# Fitting an antibody to a loop of a FeoA-like protein

This site posed a mixed chemical problem. A loop offered nonpolar proline and leucine side chains along with exposed backbone groups, while an aspartate, an arginine and a lysine lay close by. A binder had to cover the nonpolar surface without leaving the polar groups stranded. The target was a bacterial ferrous iron transporter FeoA-like domain-containing protein, and the binder was an antibody Fv.

Target sequence: MTLADLKVGNRARIVELAGEDETVERLMEMGLTEGTEFSLVRFAPLGDPLEIKTRGYHLSLRKADAANIKVEPING

Starting design: VH: QITLKESGPTLVKPTQTLTLTCTFSGFSLTTADVGVSWIRQPPGKALEWLALIWGDDDKYNNPSLKSRLTVTKDTSKNQVVLTMTNMDPVDTATYYCARVRSIIGFTYWGQGTLVTVSS VL: DIQMTQSPSSLSTSVGDRVTITCRASQGIDRSVAWYQQKPGKAPKLLIYEASKLYSGVASRFSGSGSGTDFTFTISSLQPEDVATYFCQQSYGDPITFGQGTKLEIK

The predicted pose of the binder on its target:
């Protein structure tokens, strides 16, 4: 499943970054690396971008970029 | 064919509550990727986004008006209702409802209804 | 709130001319911009979404570009039916906000 598949309040851990090298590099520069844990906080009103909370800060992601982030749920 | 039409009072007194109904056809308001939004335009001024309700009943209100706005839907009647409390002359505007597609924006608009707030 | 500042506020030009309208966002909004056309007495019509994507059924003379804070809307060759007010709109933040509009007229 990808980060784009989550609902508000879901918690998850990054297991893989997919997509083109430019996309992966950009995601890594944002601090989104394998093993990173996060919660999905909200969506913008039109559903894009979305906001996650990780390591004590909030980060906005495009839904298209979130679809390149493979995740595993935490605490079911 | 997708259509939307706004209905409700055209004259409201200060402090009264405005209730507007958007009646739509040509689409269903049942999924998370389709919604209906309310937008207003004061005479000669920019558009102002008010509220949005998605087909899965997820709702957003403009934070500056949040305590005054309620948006609800009745999917069996193809209707969305906006309620706005404590009307003031500055709220005089043309009120539109619009179909929303996730990520894209306001894809089809009603013709709008002018609501005048005066004593 | 994210402010969208449009320029110019009005524009008068000739049929066949290239028209350029700009919007500047008060913060980075990636490509979360749409452009609308509003003819007198009518509701707005969506032309461009995600900064540069042409909505279905919209004439190819309309285009958009930009990312971050600076966005451009272009009509490659102005037609008589293009007389309208044009608005940008951002959807990156909450609330959604619109530019103040650019009134386009033909000389």
């Amino acid at each position: 499943m990808t980060l784009a598949d989550l609902k508000v309040g879901n918690r998850a851990r990054i297991v893989e970054l997919a997509g083109e090298d430019e996309t992966v590099e950009r995601l890594m520069e944002m601090g989104l690396t394998e093993g990173t844990e996060f919660s999905l906080v909200r969506f913008a009103p039109l559903g894009d971008p979305l906001e996650i909370k990780t390591r004590g800060y909030h980060l906005s992601l495009r839904k298209a970029d979130a679809a390149n982030i493979k995740v595993e749920p935490i605490n079911g | 064919q997708i259509t939307l039409k706004e209905s409700g009072p055209t004259l409201v007194k200060p402090t009264q509550t405005l209730t507007l109904t958007c009646t739509f056809s040509g689409f269903s308001l049942t999924t998370a990727d389709v919604g209906v939004s309310w937008i207003r335009q004061p005479p000669g001024k920019a558009l102002e986004w008010l509220a949005l309700i998605w087909g899965d009943d997820d709702k957003y209100n403009n934070p500056s008006l949040k305590s005054r706005l309620t948006v609800t839907k009745d999917t069996s009647k193809n209707q969305v209702v906006l309620t706005m409390t404590n009307m003031d002359p500055v709220d005089t505007a043309t009120y539109y409802c619009a179909r929303v597609r996730s990520i894209i924006g306001f894809t089809y608009w009603g013709q709008g209804t002018l609501v005048t707030v005066s004593s | 709130d994210i402010q969208m500042t449009q320029s110019p506020s009005s524009l008068s030009t000739s049929v066949g001319d290239r028209v350029t309208i700009t919007c500047r966002a008060s913060q980075g909004i990636d490509r979360s911009v749409a452009w609308y056309q509003q003819k007198p007495g009518k509701a707005p019509k969506l032309l461009i979404y995600e900064a540069s994507k042409l909505y279905s059924g919209v004439a190819s003379r309309f285009s958009g570009s930009g990312s971050g804070t600076d966005f451009t809307f272009t009509i490659s060759s102005l037609q008589p039916e293009d007389v309208a007010t044009y608005f940008c709109q951002q959807s990156y933040g909450d609330p959604i906000t619109f530019g103040q509009g650019t009134k386009l007229e033909i000389k």

Every structure and every statement about binding here came from computation rather than experiment. H: and L: mark the antibody's heavy and light chains, and residues without a prefix belong to the target. Numbering is sequential along each chain and follows no antibody scheme. Each design was made from, and compared with, the best one so far, called the template.

In the starting model, H:Trp49, H:Leu52, H:Tyr60, L:Asp94 and L:Ile96 surrounded Pro45, while H:Trp54, L:Ser91 and L:Ile96 lay against Leu46. The heavy chain also formed hydrogen bonds to the target's backbone, linking H:Tyr60 to Phe43, H:Trp54 to Pro45, and H:Ser102 and the backbone of H:Ile103 to Leu46. On the light chain, L:Tyr92 rested on Pro49, and L:Asp30, L:Ser32 and L:Glu50 engaged Arg62.

## Design 1: H:W54I/L:S91M

The H:W54I/L:S91M variant's predicted affinity for the target decreased sharply. In the template, H:Trp54 of CDR-H2 hydrogen-bonded to the Pro45 backbone and shared Leu46 with the small L:Ser91 of CDR-L3. An isoleucine side chain cannot donate that bond, and methionine needs more room than serine. Either could have mattered, but the variant could not be placed reliably on the target. The starting design remained the template.

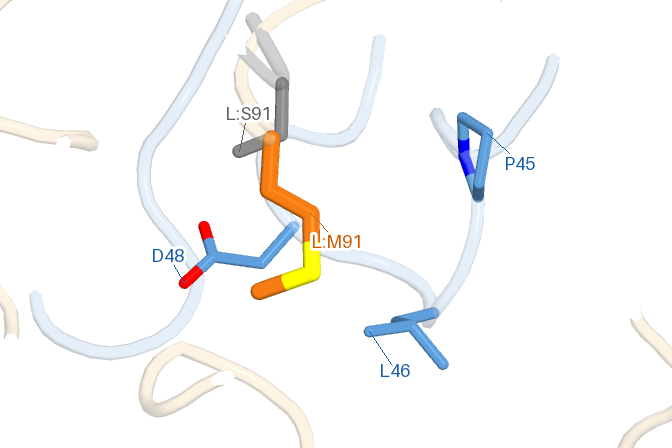
The L:S91M substitution near Pro45, Leu46 and Asp48, with the old side chain in gray, the new one in orange and target residues in blue. Throughout, dashed lines are the polar contacts of just the one model drawn; the text follows the consensus of the predictions, so the two can differ.

## Design 2: L:S91Y/L:Y92I

The L:S91Y/L:Y92I variant's modelled affinity probably sank below the template's. These substitutions in effect moved an aromatic ring one place along CDR-L3, adding bulk beside Leu46 and replacing the ring on Pro49 with a branched side chain. Crowding at one position and poorer packing at the other were both plausible, though no dependable complex emerged to distinguish them. Neither substitution was kept.

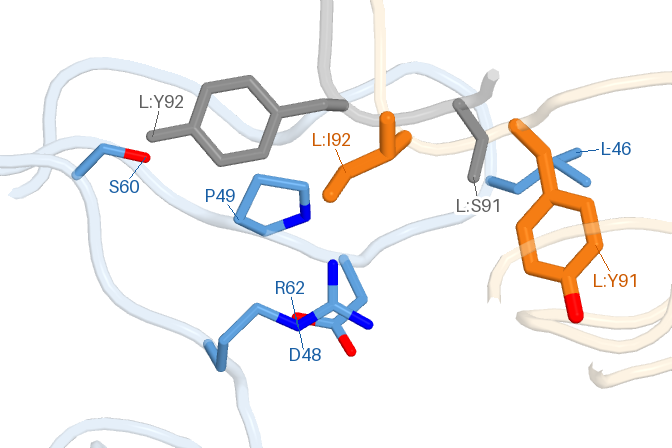
L:S91Y and L:Y92I with target residues Leu46, Asp48, Pro49, Ser60 and Arg62.

## Design 3: H:Y60F

With H:Y60F, predicted binding held steady. Removing the hydroxyl from this CDR-H2 tyrosine removed its hydrogen bond to the Phe43 backbone, while the ring still lay against Ala44 and Pro45. The bond therefore seemed to contribute little, as can happen when water is an equally good partner. The template kept its tyrosine.

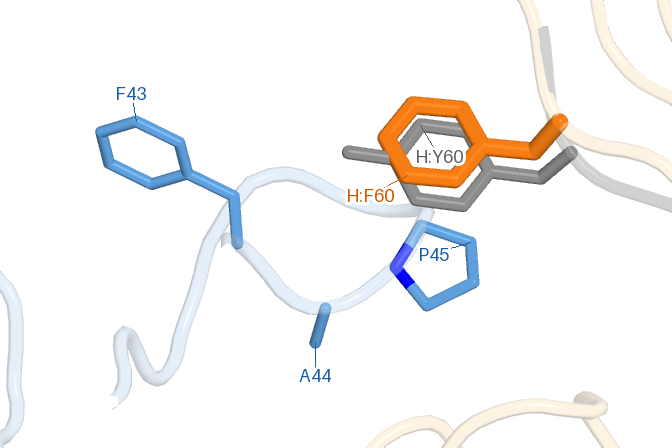
H:Y60F beside the target's Phe43, Ala44 and Pro45.

## Design 4: H:V100L/L:S91Y

The H:V100L/L:S91Y variant's computed affinity decreased greatly. H:Val100 of CDR-H3 had only grazed Leu46, and L:Ser91 had sat against it. Enlarging both may have left too little space for the target's leucine, but the new geometry was too uncertain to confirm this. The template was unchanged.

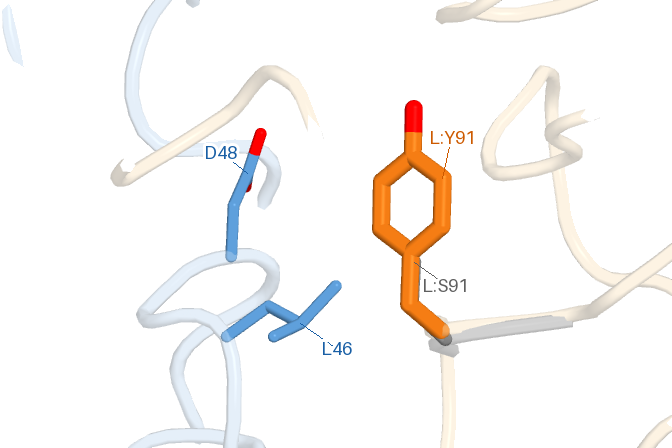
L:S91Y near target Leu46 and Asp48, with the variant superimposed on the template's pose.

## Design 5: H:W54S/L:G93I

The H:W54S/L:G93I variant's affinity was predicted to fall below the template's. Serine can donate a hydrogen bond, but it was probably too short to reach the Pro45 backbone or cover Leu46 as H:Trp54 had. L:Gly93 had made only glancing contact with Pro45, yet replacing a glycine can restrict the shapes open to a loop, here CDR-L3. With no trustworthy bound structure, the cause stayed open, and both substitutions were dropped.

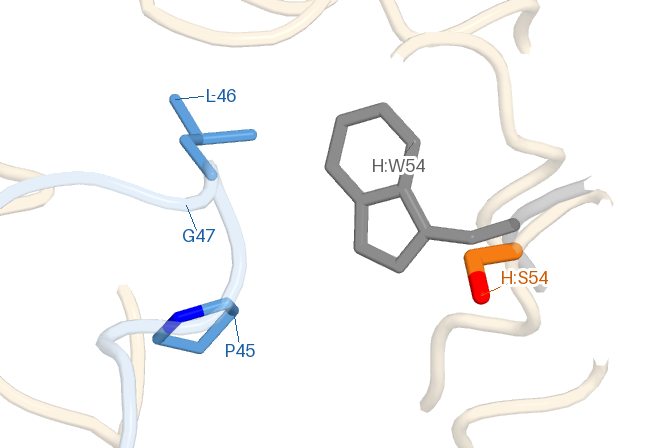
H:W54S alongside target residues Pro45, Leu46 and Gly47.

## Design 6: H:S102T/L:I96R

With H:S102T/L:I96R, predicted binding weakened severely. Threonine retained a hydroxyl like the one H:Ser102 of CDR-H3 had offered the Leu46 backbone. Arginine was the larger chemical change, introducing a charge where L:Ile96 of CDR-L3 had touched Pro45 and Leu46. The cost of burying that charge was a reasonable suspect, although the model settled on no clear arrangement and neither substitution was tested alone. The template stood.

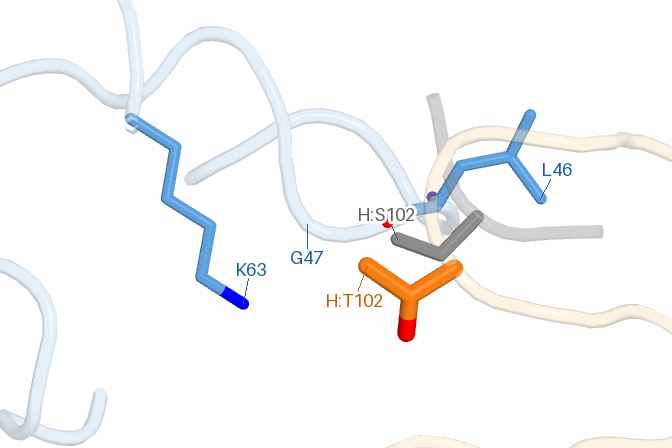
H:S102T with the target's Leu46, Gly47 and Lys63.

## Design 7: L:Y92L

The L:Y92L variant's expected affinity decreased, and this time a single substitution was responsible. L:Tyr92 had rested on Pro49, and a flat aromatic face often pairs well with a proline ring. The leucine's contacts could not be established, but the result suggested that hydrophobicity alone was not enough here. Tyrosine was retained.

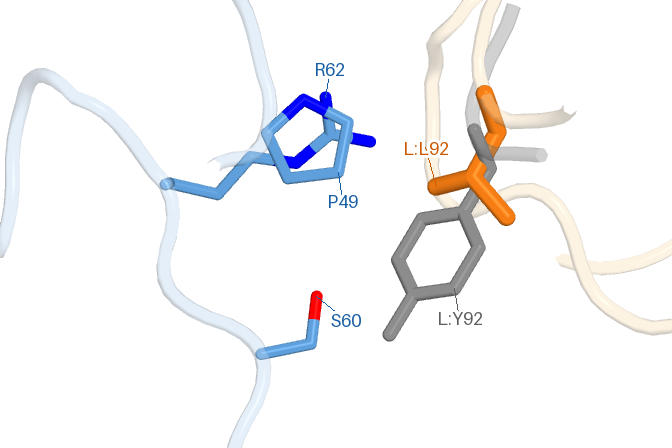
L:Y92L near target Pro49, Ser60 and Arg62.

## Design 8: H:W54Y

The H:W54Y variant's modelled affinity probably rose above the template's. Tyrosine preserved the hydrogen bond to the Pro45 backbone, offering a hydroxyl in place of the indole NH. Tryptophan's packing against Leu46 disappeared, as did the bond between H:Tyr60 and Phe43, so the contacts alone did not explain the gain. The smaller ring may have let the loop settle more comfortably. This design became the template.

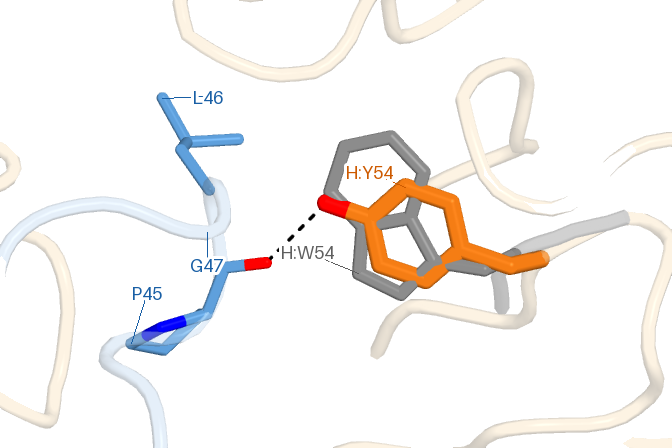
H:W54Y beside Pro45, Leu46 and Gly47 of the target.

## Design 9: L:Y92T/L:I96Y

With L:Y92T/L:I96Y, computed binding weakened drastically. Threonine took away the aromatic partner of Pro49, while tyrosine put a long, rigid side chain where L:Ile96 had fitted against Pro45 and Leu46. No binding mode was predicted with confidence. Design 7 had already shown a cost to replacing L:Tyr92, so the loss could not be assigned to L:I96Y alone. Neither was carried forward.

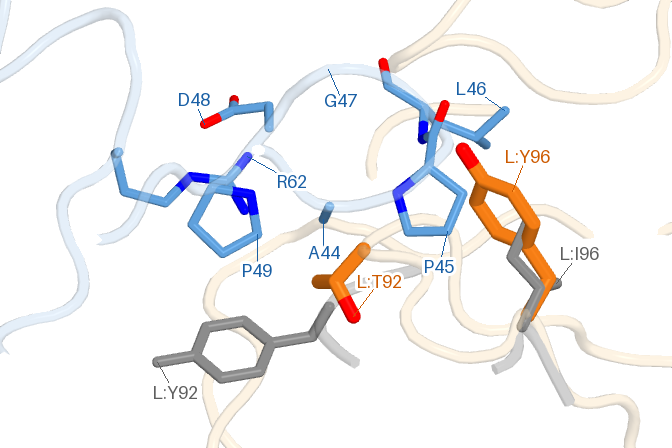
L:Y92T/L:I96Y laid onto the template's pose, with target residues Ala44 through Pro49 and Arg62.

## Design 10: H:I103E/L:R31I

The H:I103E/L:R31I variant's predicted affinity increased. In CDR-H3, H:Ile103 had lain against Gly47 and Asp48 and made a backbone-to-backbone hydrogen bond with Leu46. Glutamate kept that bond and traded the packing for contact and a salt bridge with Lys63, despite approaching the similarly charged Asp48. In CDR-L1, L:Arg31 had made no lasting contact, whereas isoleucine leaned on Arg62.

Both substitutions made the antibody's charge more negative near two basic target residues, which plausibly helped, though their separate shares were unknown. Both joined H:W54Y in the template.

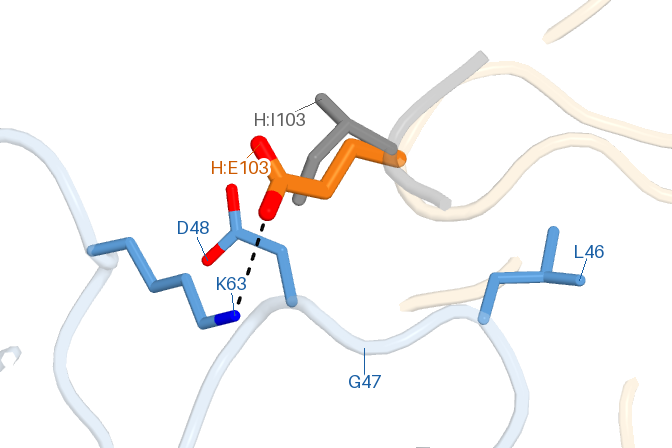
H:I103E among target residues Leu46, Gly47, Asp48 and Lys63.

## Design 11: H:L52F/H:S102Y

The H:L52F/H:S102Y variant's computed affinity probably sank far below the template's. H:Leu52 of CDR-H2 had helped enclose Pro45, and H:Ser102 had bonded to the Leu46 backbone. Aromatic rings at these positions may have obstructed the loop, although the predicted complex was too uncertain to locate a clash. Both substitutions were discarded.

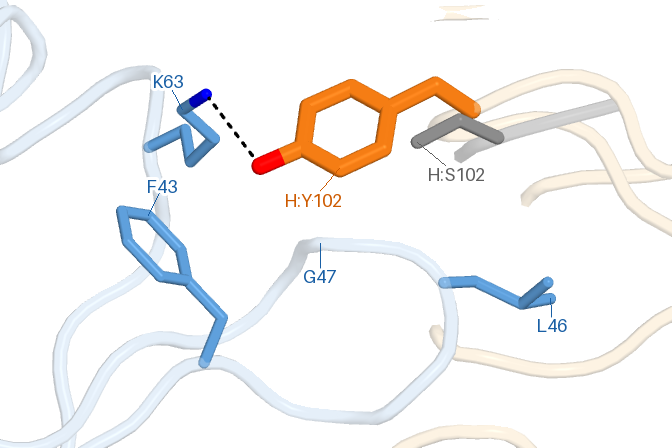
H:S102Y with target Phe43, Leu46, Gly47 and Lys63.

## Design 12: H:Y60F/H:S102L

With H:Y60F/H:S102L, modelled binding held about steady. Phenylalanine touched Pro45 as tyrosine had. H:Leu102 lost serine's hydrogen bond to the Leu46 backbone but settled against Gly47, perhaps in compensation. This position evidently required neither a hydroxyl nor a very small side chain, which cautioned against blaming designs 6 and 11 on loss of the serine alone. The template did not change.

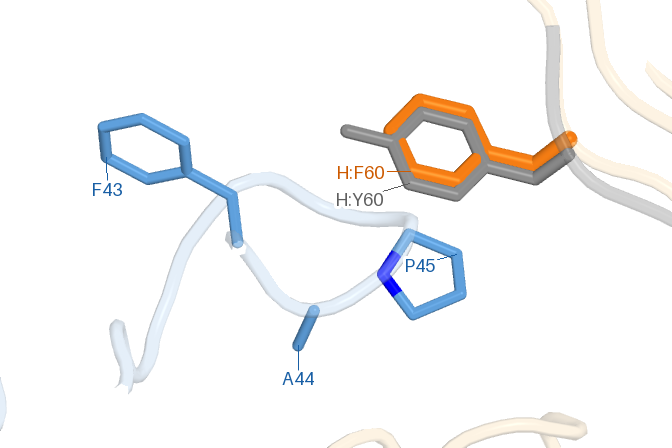
H:Y60F and target residues Phe43, Ala44 and Pro45.

## Design 13: H:Y54F

The H:Y54F variant's predicted affinity decreased. Phenylalanine still contacted Pro45 but could not hydrogen-bond to its backbone. Since only a hydroxyl had been removed, that bond was the likely cause. The inference fitted the whole series at this position: tryptophan and tyrosine carry a donor on a long side chain, isoleucine and phenylalanine have none, and serine is short. In design 3 the same deletion had been neutral, so a hydroxyl's value depended on its setting. H:Tyr54 stayed.

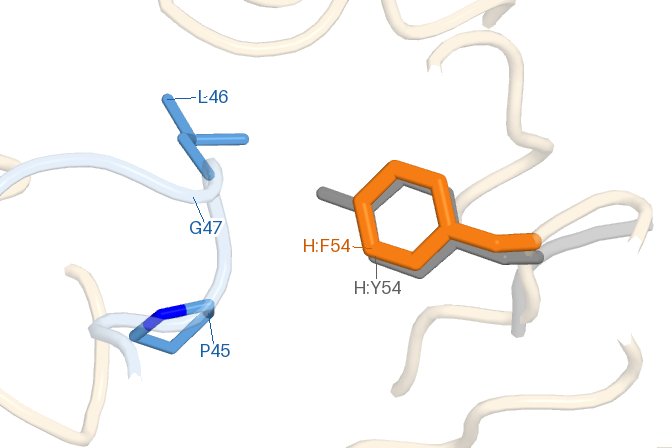
H:Y54F near the target's Pro45, Leu46 and Gly47.

## Design 14: H:Y60F/L:V33F

The H:Y60F/L:V33F variant's modelled affinity probably stayed level with the template's. H:Phe60 again preserved contact with Pro45, and neither L:Val33 nor L:Phe33 in CDR-L1 engaged the target consistently. The interface apparently changed little, and the substitutions were not adopted.

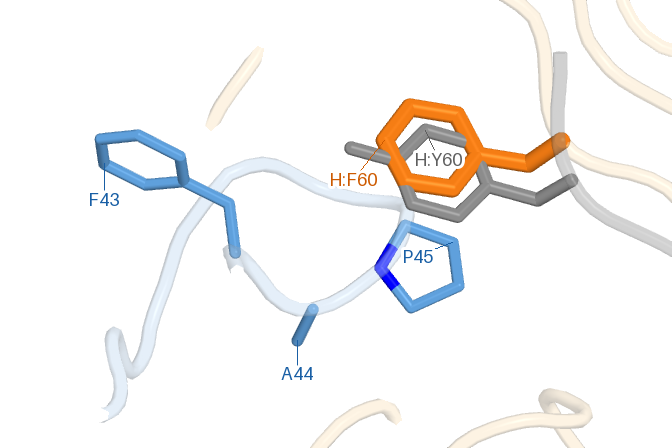
H:Y60F shown with Phe43, Ala44 and Pro45 of the target.

## Design 15: H:Y60T/L:D30E

With H:Y60T/L:D30E, predicted binding weakened greatly. Threonine scarcely reached Pro45, where the H:Tyr60 ring had rested. In CDR-L1, L:Asp30 had lain against Arg62 and formed a salt bridge with it, but glutamate merely brushed Ser60 and Arg62. Conserving the charge had not conserved the interaction. Either loss could have driven the result, and the template was retained.

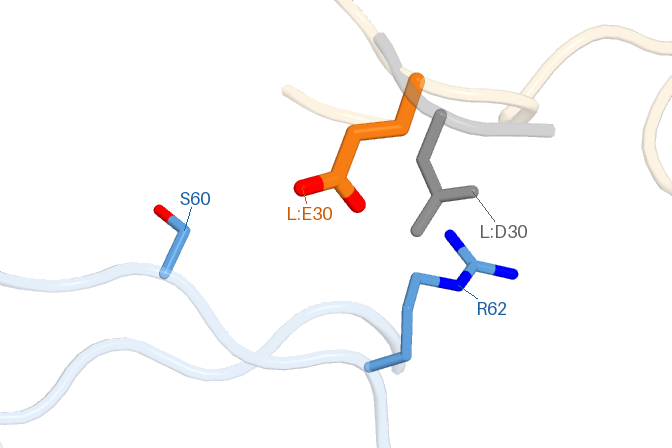
L:D30E beside target Ser60 and Arg62.

## Design 16: L:S32Y/L:D94N

The L:S32Y/L:D94N variant's computed affinity increased. In the template, L:Ser32 of CDR-L1 only skimmed Pro49. Tyrosine extended across Asp48, Pro49 and Arg62 and hydrogen-bonded to Asp48, while L:Asp30 lost its packing against Arg62 but kept the salt bridge. In CDR-L3, L:Asn94 contacted Pro45 as aspartate had, now without a charge. The tyrosine offered the more visible explanation, but neutralizing a group beside proline may also have helped. Both substitutions were kept.

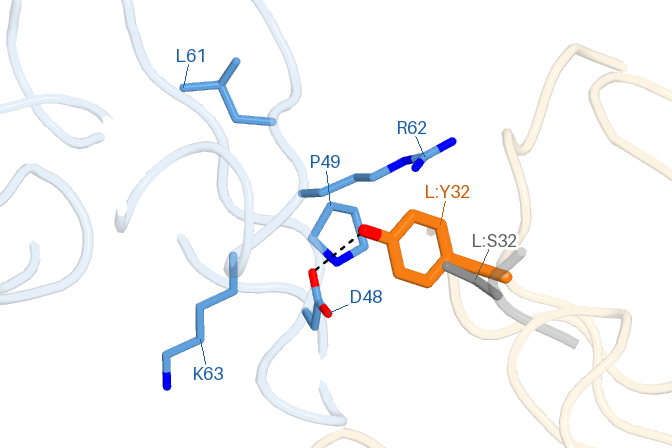
L:S32Y with target residues Asp48, Pro49, Leu61, Arg62 and Lys63.

## The resulting antibody

Design 16 was the best overall, carrying H:W54Y/H:I103E/L:R31I/L:S32Y/L:D94N. Its predicted binding was far better than the starting design's, although confidence in the modelled interface was only moderate.

Final design: VH: QITLKESGPTLVKPTQTLTLTCTFSGFSLTTADVGVSWIRQPPGKALEWLALIYGDDDKYNNPSLKSRLTVTKDTSKNQVVLTMTNMDPVDTATYYCARVRSEIGFTYWGQGTLVTVSS VL: DIQMTQSPSSLSTSVGDRVTITCRASQGIDIYVAWYQQKPGKAPKLLIYEASKLYSGVASRFSGSGSGTDFTFTISSLQPEDVATYFCQQSYGNPITFGQGTKLEIK

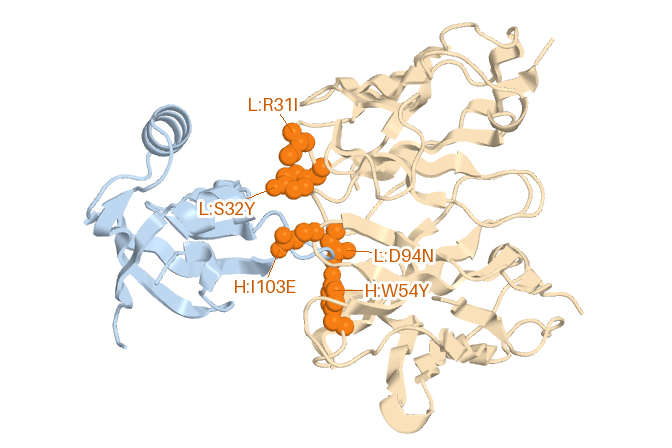
The whole final complex, with the target in pale blue, the antibody in pale orange and side chains that differ from the start as orange spheres.

## What this target wanted from a binder

The predictions favored a close-fitting, largely nonpolar cradle for Pro45 and Leu46, built from H:Trp49, H:Leu52, L:Ile96, the small L:Ser91 and a ring at H:60, where tyrosine and phenylalanine served about equally. They also favored hydrogen bonding to the loop's backbone, most clearly through a long donor side chain at H:54, with tyrosine the best tried. The backbone bond from H:103 to Leu46 persisted, while H:102 accepted serine or leucine.

Around Asp48, Pro49 and the basic residues, the predictions favored tyrosine at L:92 and aspartate at L:30 facing Arg62. Glutamate at H:103 facing Lys63 was favored together with isoleucine at L:31, as was tyrosine at L:32 together with a neutral asparagine at L:94.

The clearest changes to avoid were removing the H:Tyr54 hydroxyl and replacing the L:Tyr92 ring with an aliphatic side chain. On the less direct evidence of paired substitutions, the predictions also disfavored extra bulk around Pro45 and Leu46, a charge or large ring at L:96, a short side chain at H:60, and a longer acid at L:30.